Antibody replacements against an Oerskovia GATA-type domain-containing protein

The target, a GATA-type domain-containing protein from Oerskovia, or possibly one domain of it: MFIDVTCRVCGWSDPGDPEELWHGGTPLYTICDCCGSESGVQDVSWRTALRARKAWVDAGAPWSAPGARPADWDLSAQLEKVRNRRVPTPG

The starting antibody Fv: VH: QVQLVQSGAEVKKPGSSVKVSCKASGGTFTDRGIHWVRQAPGQGLEWIGRIRPRYGRINYNQKFKGRATITADKSTSTAYMELSSLRSEDTAVYYCARAENIESGYFDYWGQGTLVTVSS VL: QIQLTQSPSSLSASVGDRVTITCSASSSIPYVYWYQQKPGKAPKAWIYYTSNLESGVPSRFSGSGSGTDYTLTISSLQPEDFATYYCQQNYGNLRTFGGGTKVEIK

Predicted starting complex, target first:
Amino acid sequence: MFIDVTCRVCGWSDPGDPEELWHGGTPLYTICDCCGSESGVQDVSWRTALRARKAWVDAGAPWSAPGARPADWDLSAQLEKVRNRRVPTPG
Amino acid sequence: QVQLVQSGAEVKKPGSSVKVSCKASGGTFTDRGIHWVRQAPGQGLEWIGRIRPRYGRINYNQKFKGRATITADKSTSTAYMELSSLRSEDTAVYYCARAENIESGYFDYWGQGTLVTVSS
Amino acid sequence: QIQLTQSPSSLSASVGDRVTITCSASSSIPYVYWYQQKPGKAPKAWIYYTSNLESGVPSRFSGSGSGTDYTLTISSLQPEDFATYYCQQNYGNLRTFGGGTKVEIK
Repeated sequence: MFIDVTCRVCGWSDPGDPEELWHGGTPLYTICDCCGSESGVQDVSWRTALRARKAWVDAGAPWSAPGARPADWDLSAQLEKVRNRRVPTPG
Repeated sequence: QVQLVQSGAEVKKPGSSVKVSCKASGGTFTDRGIHWVRQAPGQGLEWIGRIRPRYGRINYNQKFKGRATITADKSTSTAYMELSSLRSEDTAVYYCARAENIESGYFDYWGQGTLVTVSS
Repeated sequence: QIQLTQSPSSLSASVGDRVTITCSASSSIPYVYWYQQKPGKAPKAWIYYTSNLESGVPSRFSGSGSGTDYTLTISSLQPEDFATYYCQQNYGNLRTFGGGTKVEIK
């Protein structure tokens, strides 16, 4: 059973030690350091994840845990990665 | 095999600070977070926080934010936890711990513990 | 904050007894993790994702549960099982532990 460490809303995954978000189809209720979405809440479907992503971007893409933000973080690059991700949420 | 070796026991006065070290060997120091957990005498375990050494990212239990400072030195593969403004209730064994399985939120390697005694 | 309540806080049992330890969460969580700790030693990882035994853990140990109620069971208690057992959870990026259950051999 696979551990998903990439936020389904914003595409964040800490390259040094990512948080566990989903264990197969089971949400771990982990809060993304980047967008603040909770696995099992905003990301239970493709539609709700997209709604949460739009709301987060419209608010200026604020970091939930600013101390976790990389100095070279690039919003556009991260959004491109999550848009190209083929794994449905959940799924 | 990953090993975590901690600095020795300390006796401290109230109001002072203590800095405990945790040297990691085996595995790759920058690939995993190092957590700090304490255990007061006759009590359970309490998570203090963690550092992700690759980029120096730190998360604290809110209870300890402002008093605990977690750092790491990649050149020596050593993490540190400093607790300031010590009180008698800070008397505990302080452990460092590491989750080598990044797909789980539990700690599969633990240091031997460092007893910190805070007394007048 | 999710609180984990372990019961009993301590128990005495004979070698060969079946022992059950309970971990109750204040609200629903997806999994618990278990640690074994012997006096004077650091905790050891014991069970992950509620029911998966860590490498080297004897098959007489099992874990089960869901929602708010989780258990650790020792099917036939052995002298080396004399220890304190802790549950843990990770909901909301906070690692919290139960208060522990001390298992003593009569």

Antibody residues are marked HC for the heavy chain or LC for the light chain, and unmarked residues belong to the target. Numbering runs sequentially along each chain. All structures and binding effects here come from predictions of the complex, and none is measured.

The site consists mostly of loops. Its acidic side includes Asp14, Asp17, Glu19, Glu20 and Asp33, and HC Arg50, HC Arg52 and LC Arg95 all form salt bridges to Glu19. Alongside it, the light chain covers a less charged surface made of Ile3, His23, Thr26, Leu28, Tyr29 and Ile31. The starting antibody serves as the current lead until a design improves on it.

The first design makes HC Glu103→Pro/Ser104→Thr in CDR-H3. HC Glu103 only grazes Glu20, while HC Ser104 hydrogen-bonds to it through the backbone. The pair is predicted to leave the stability of the complex about unchanged. The proline rests against Pro18, and the threonine against Glu19 and Glu20. HC Arg50 gains a salt bridge to Asp17, and LC Tyr31 exchanges Leu28 for Glu20. These gains may simply offset the lost hydrogen bond, and neither replacement is kept.

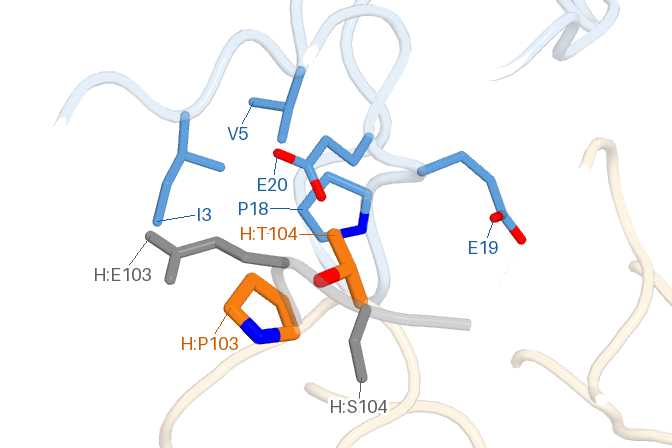
HC Glu103→Pro/Ser104→Thr near Pro18, Glu19 and Glu20, with old side chains gray, new ones orange and target residues blue. Here and below, any dashes link polar atoms that lie close in one sampled model; the text follows the consensus of the predictions, so the two can differ.

Next comes HC Arg54→Lys/Arg57→Glu in CDR-H2. HC Arg54 lies against Gly16, and HC Arg57 touches Ala68 and hydrogen-bonds to its backbone. On this prediction, the pair would make binding far weaker. No reliable arrangement of the complex emerges, but reversing a positive charge beside an acidic surface is a plausible cause.

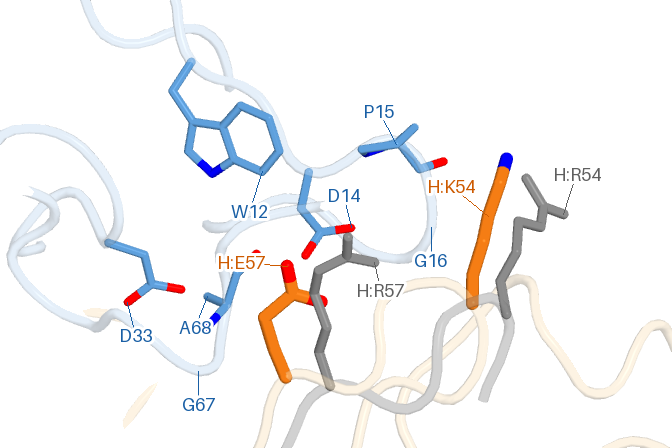
HC Arg54→Lys/Arg57→Glu with Asp14, Gly16, Asp33 and Ala68.

Another design joins HC Ile102→His/Glu103→Tyr with LC Pro30→Ser. Both CDR-H3 residues merely brush Glu20, whereas the CDR-L1 proline sits against Leu28 and Tyr29. As a result of these replacements, much of the predicted affinity is lost. The new contacts are uncertain. Serine may give up useful packing and loop rigidity, though the two new rings in CDR-H3 could also be responsible.

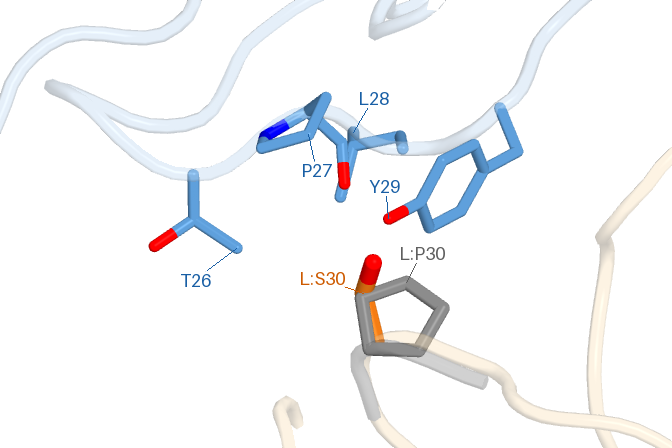
LC Pro30→Ser beside Thr26, Leu28 and Tyr29.

HC Glu103→Asp/Ser104→Thr returns to the pair facing Glu20, one through a glancing contact and the other through a backbone hydrogen bond. The modelled interface after this change is far less stable, and the antibody cannot be placed with confidence. Because the same threonine is tolerated beside proline, suspicion falls on aspartate, whose shorter side chain may hold its charge awkwardly near Glu20.

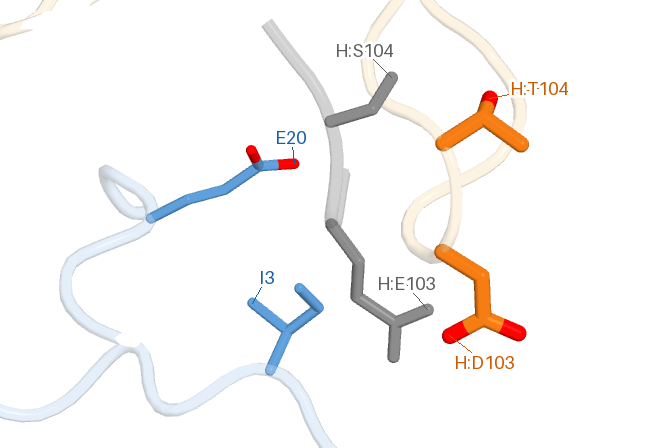
HC Glu103→Asp/Ser104→Thr with Ile3 and Glu20.

HC Asp31→His/Gly33→Tyr/Asn59→Arg spans CDR-H1 and CDR-H2. HC Asp31 skims Gly16 and Asp17, the backbone of HC Gly33 hydrogen-bonds to Asp17, and HC Asn59 just reaches Asp33. The combination is computed to destabilize the complex severely. No dependable contacts can be read, but a tyrosine ring may not fit where glycine brings the backbone so close to the target.

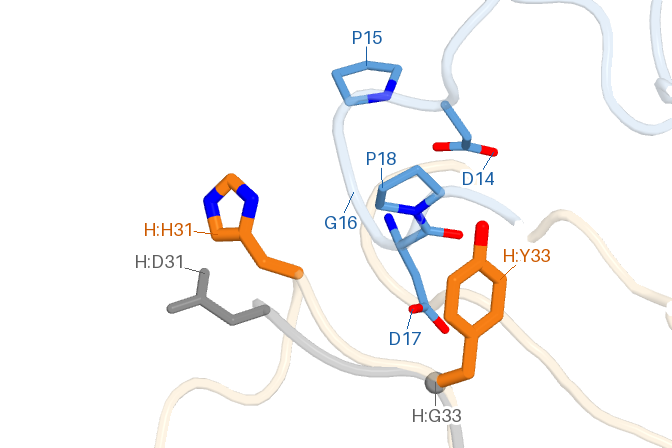
HC Asp31→His/Gly33→Tyr near Gly16, Asp17 and Pro18.

The next design combines HC Asp31→Phe with LC Tyr31→Asn/Gly92→Glu. HC Asp31 lies at the fringe, by Gly16 and Asp17. LC Tyr31 hydrogen-bonds to His23 and covers His23, Thr26 and Leu28, while LC Gly92 in CDR-L3 pairs backbone to backbone with Tyr29. By this prediction, binding would be much weaker. The bound geometry is unresolved. Asparagine probably cannot cover the surface that the ring does, and glutamate brings another negative charge toward an acidic target.

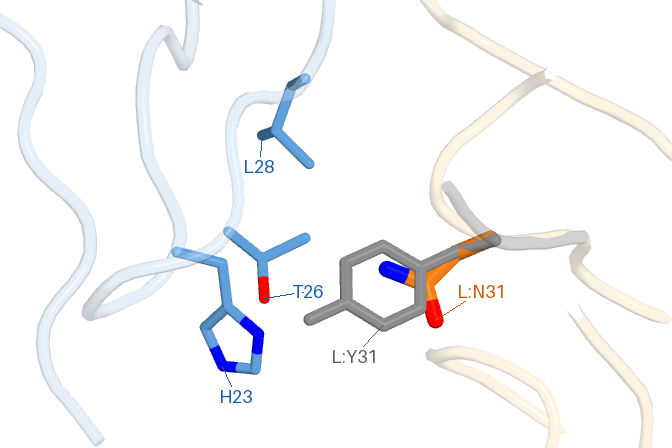
LC Tyr31→Asn with His23, Thr26 and Leu28.

HC Glu103→Asp is then paired with LC Asn93→Gly. The glutamate lightly touches Glu20, and the CDR-L3 asparagine leans on Ile31 and hydrogen-bonds to its backbone. With these replacements, expected affinity falls sharply, and the model offers no trustworthy placement. Glycine has no side chain to hold Ile31, but the aspartate is again present and may share the blame.

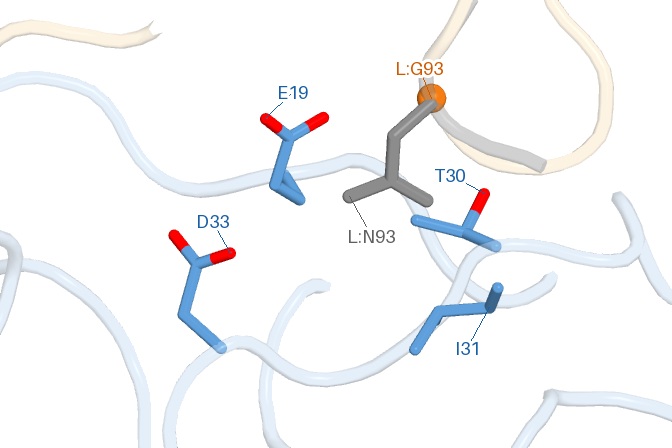
LC Asn93→Gly near Glu19, Thr30 and Ile31.

HC Arg57→Met/Asn101→Lys replaces the arginine that holds Ala68 and a CDR-H3 asparagine with no lasting target contact. The predicted interface afterwards is plausibly less stable. Neither new side chain can be located reliably. Methionine cannot supply arginine's hydrogen bond or charge, and the milder loss than in the design containing HC Glu57 would fit a preference for positive charge here, although the accompanying replacements differ.

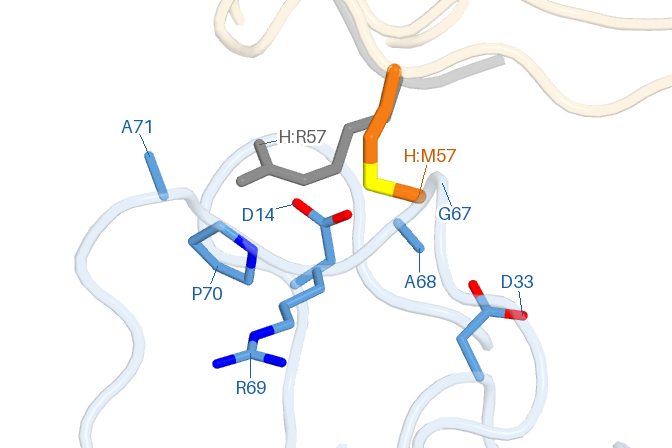
HC Arg57→Met with Asp14, Asp33, Gly67 and Ala68.

LC Tyr31→Thr/Gly92→Trp alters the ring over His23, Thr26 and Leu28 and the glycine bonded to the Tyr29 backbone. In the model, this greatly destabilizes the complex, leaving no well-defined binding mode. A likely reading is that threonine is too small for the first position, tryptophan too large for the second, or both.

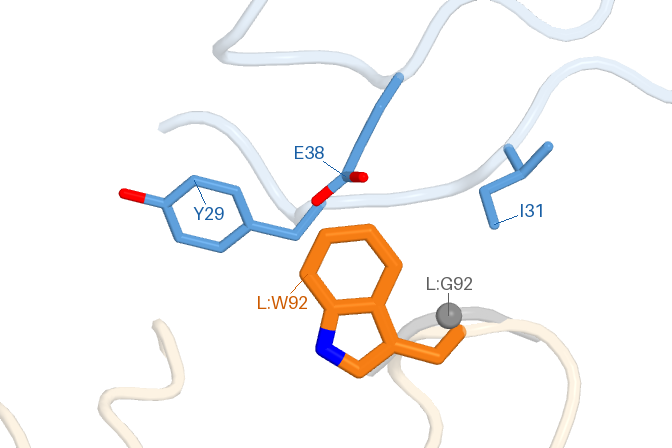
LC Gly92→Trp near Tyr29, Ile31 and Glu38.

The following design makes HC Glu103→Asn/Gly105→Gln with LC Tyr91→Gly. HC Glu103 grazes Glu20, HC Gly105 has no consistent partner, and LC Tyr91 in CDR-L3 lies against Tyr29 and hydrogen-bonds to Glu38. On this prediction, the replacements would make binding stronger. HC Asn103 now meets Ile3, HC Gln105 hydrogen-bonds to the Pro18 backbone, and HC Tyr55 picks up Pro70. In exchange, LC Gly91 only brushes Leu28, LC Tyr31 leaves Leu28, and HC Arg52 loses its bond to the Asp17 backbone. Removing a negative charge near Glu20 and adding an amide that reaches the target may outweigh these losses, though no replacement is tested alone. This design becomes the current lead.

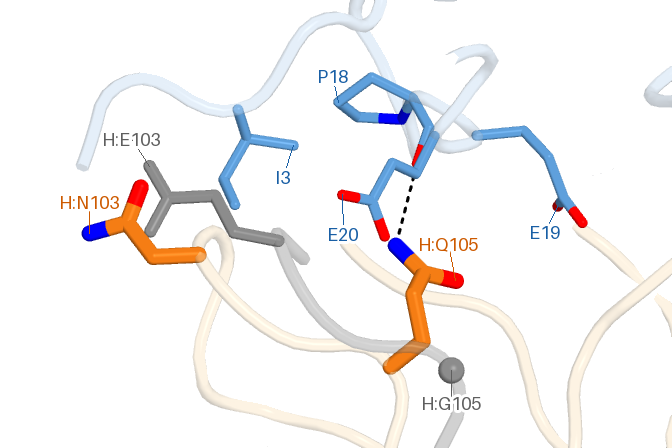
HC Glu103→Asn/Gly105→Gln with Ile3, Pro18, Glu19 and Glu20.

On that background come HC Arg32→Glu and LC Tyr31→Leu. In the current lead, HC Arg32 in CDR-H1 shares a backbone hydrogen bond with Gly16, while LC Tyr31 hydrogen-bonds to Glu20 and touches both Glu20 and His23. As a result of the pair, a great deal of computed affinity is lost. The contacts cannot be assigned, but leucine lacks the hydroxyl for Glu20, and the new glutamate may be repelled by the acidic loop around Gly16.

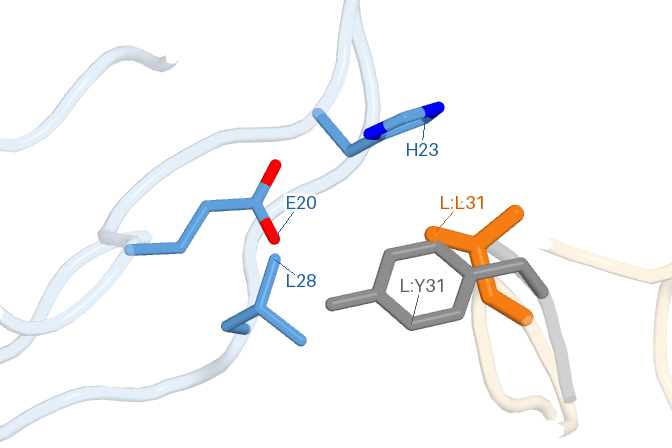
LC Tyr31→Leu beside Glu20, His23 and Leu28.

LC Pro30→Ser/Gly92→Val changes a proline that now rests on His23, Thr26 and Leu28, and a glycine whose backbone now pairs with that of Leu28. The interface after this change is expected to be far less stable, and its geometry is in doubt. Serine may loosen CDR-L1, and branched valine may resist a backbone shape that glycine adopts easily.

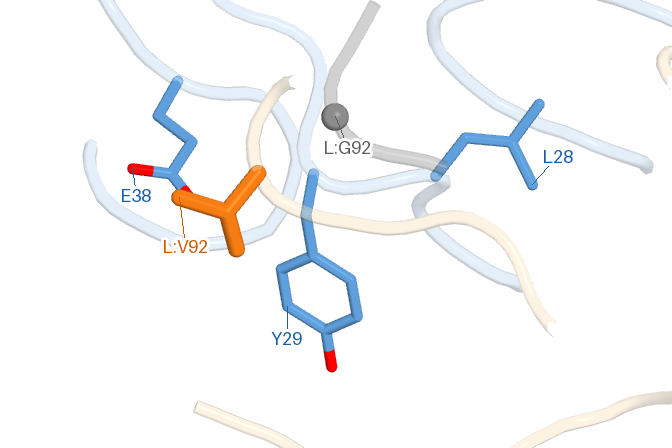
LC Gly92→Val with Leu28, Tyr29 and Glu38.

HC Ile102→Tyr comes together with LC Asn93→Arg. The isoleucine contacts Pro18, and the asparagine fits against Thr30 and Ile31 while hydrogen-bonding to the Ile31 backbone. The predicted outcome is a strongly destabilized complex. HC Tyr102 still reaches Pro18, but LC Arg93 keeps only a faint contact with Ile31. In CDR-H2, HC Arg54 and HC Tyr55 lose Gly16 and Pro15. Since the design with glycine at LC 93 also fares poorly, that position seems to suit a short amide.

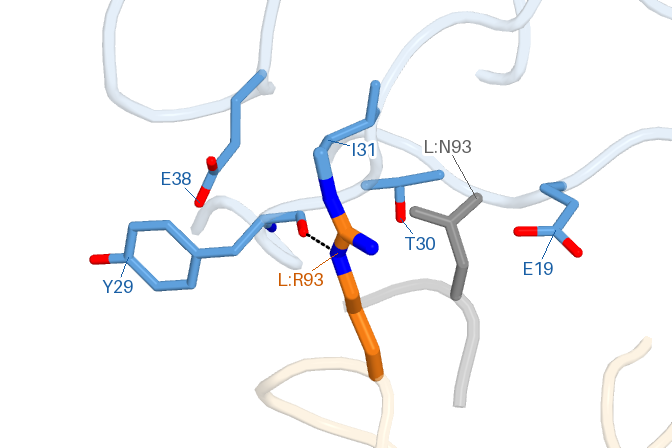
LC Asn93→Arg near Glu19, Thr30, Ile31 and Glu38.

In HC Arg52→Lys/Ala99→Ile, the outgoing CDR-H2 arginine forms salt bridges with Asp14 and Asp33 and lies against Asp17, while the CDR-H3 alanine has no persistent target contact. According to the prediction, this pair would strengthen binding. HC Lys52 bridges Asp14 and Glu19, hydrogen-bonds to the Asp17 backbone, and nestles against Asp17 and Glu19. HC Gln105 takes over Ile3 from HC Asn103, the LC Ser28 backbone bonds to Tyr29, and LC Tyr31 regains Leu28, though LC Arg95 loses its salt bridge to Glu19. Lysine's compact charged tip may fit the acidic loop better, but HC Ile99, still without a steady contact, could help indirectly. Both replacements enter the current lead.

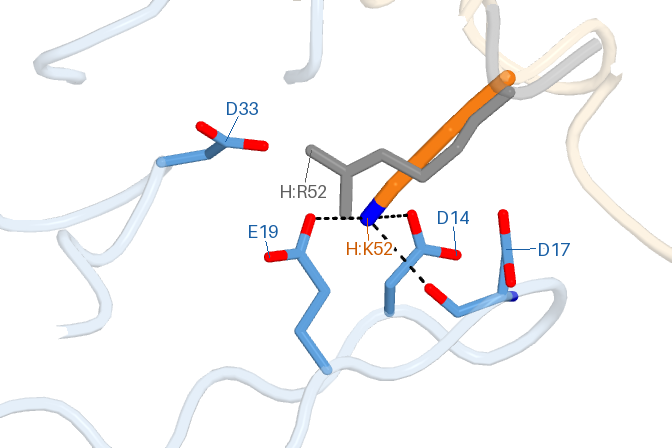
HC Arg52→Lys among Asp14, Asp17, Glu19 and Asp33.

HC Gln105→Lys with LC Pro30→Ala replaces the glutamine against Ile3 and the proline against His23, Thr26 and Leu28. Predicted affinity is, on balance, neither gained nor lost. HC Lys105 hydrogen-bonds to the Pro18 backbone and touches Glu20, LC Ala30 keeps Thr26 and Leu28, and LC Tyr49 picks up Ile3. However, LC Ile2 and LC Ser28 let go of Tyr29, and LC Asn93 loses a hydrogen bond to Glu19. The changes appear to cancel, and the current lead stands.

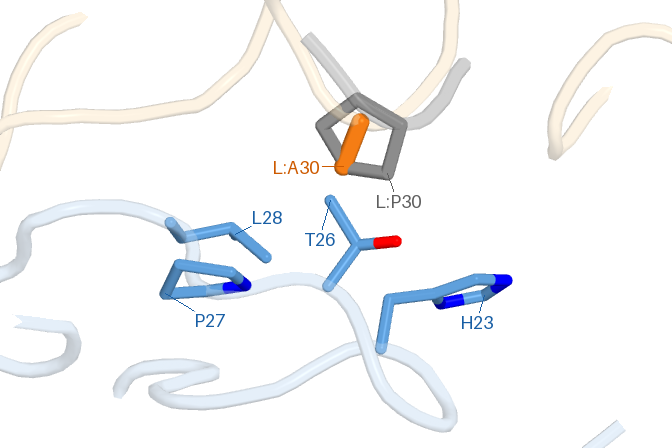
LC Pro30→Ala with His23, Thr26 and Leu28.

HC Ile58→Thr/Tyr106→Ile changes one residue in CDR-H2 and one in CDR-H3, neither in regular contact with the target. The modelled interface after these replacements is plausibly more stable. The new residues make no steady contact either. LC Tyr49 gains packing and a hydrogen bond with Glu20, while HC Arg57 loses Ala65, and LC Ile2 and LC Ser28 lose Tyr29. These contacts do not clearly explain the gain, which may come from a shift in how the loops are supported. Both replacements are kept.

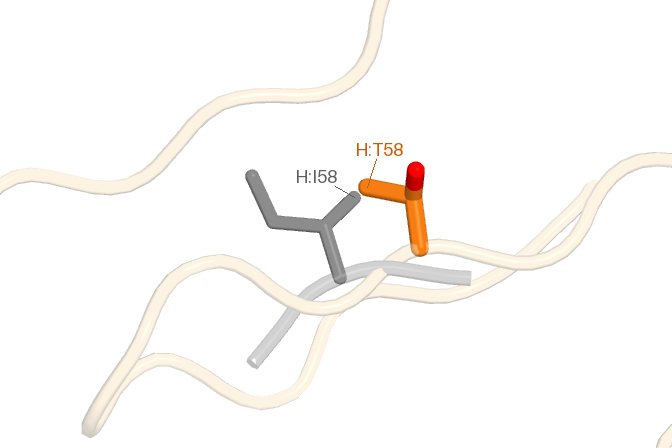
HC Ile58→Thr, with no target residue near enough to be drawn.

This last design is the best overall and is predicted to bind far better than the start, with a confidently modelled interface. It carries HC Arg52→Lys/Ile58→Thr/Ala99→Ile/Glu103→Asn/Gly105→Gln/Tyr106→Ile and LC Tyr91→Gly.

Its sequence: VH: QVQLVQSGAEVKKPGSSVKVSCKASGGTFTDRGIHWVRQAPGQGLEWIGRIKPRYGRTNYNQKFKGRATITADKSTSTAYMELSSLRSEDTAVYYCARIENINSQIFDYWGQGTLVTVSS VL: QIQLTQSPSSLSASVGDRVTITCSASSSIPYVYWYQQKPGKAPKAWIYYTSNLESGVPSRFSGSGSGTDYTLTISSLQPEDFATYYCQQNGGNLRTFGGGTKVEIK

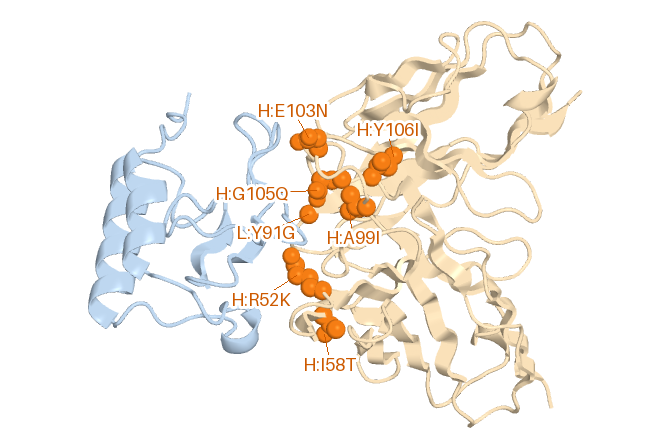
The whole final complex, with the target pale blue, the antibody pale orange and side chains that differ from the start as orange spheres.

Against this target, the predictions favor positive charge facing the acidic residues. HC Lys52 engages Asp14, Asp17 and Glu19, HC Arg50 pairs with Glu19, and HC Arg57 pairs with Asp33. Around them, HC Tyr55 hydrogen-bonds to Asp14 and Asp33, HC Arg32 and HC Arg54 hold the target's backbone, and HC Gly33 approaches Asp17 closely. In CDR-H3, the favored set is nonpolar HC Ile102 against Met1 and Pro18, with neutral amides at HC 103 and HC 105 reaching the backbones of Phe2 and Pro18.

On the light chain, the predictions favor tyrosines at LC 31 and LC 49 for Glu20 and His23, a small nonpolar residue at LC 30, glycine at LC 92 for backbone pairing, and asparagine at LC 93. They disfavor designs that add acidic side chains at the interface, put bulk at HC Gly33 or LC Gly92, or remove LC Tyr31 or LC Asn93. Because every design changes several residues together, each of these preferences remains an inference.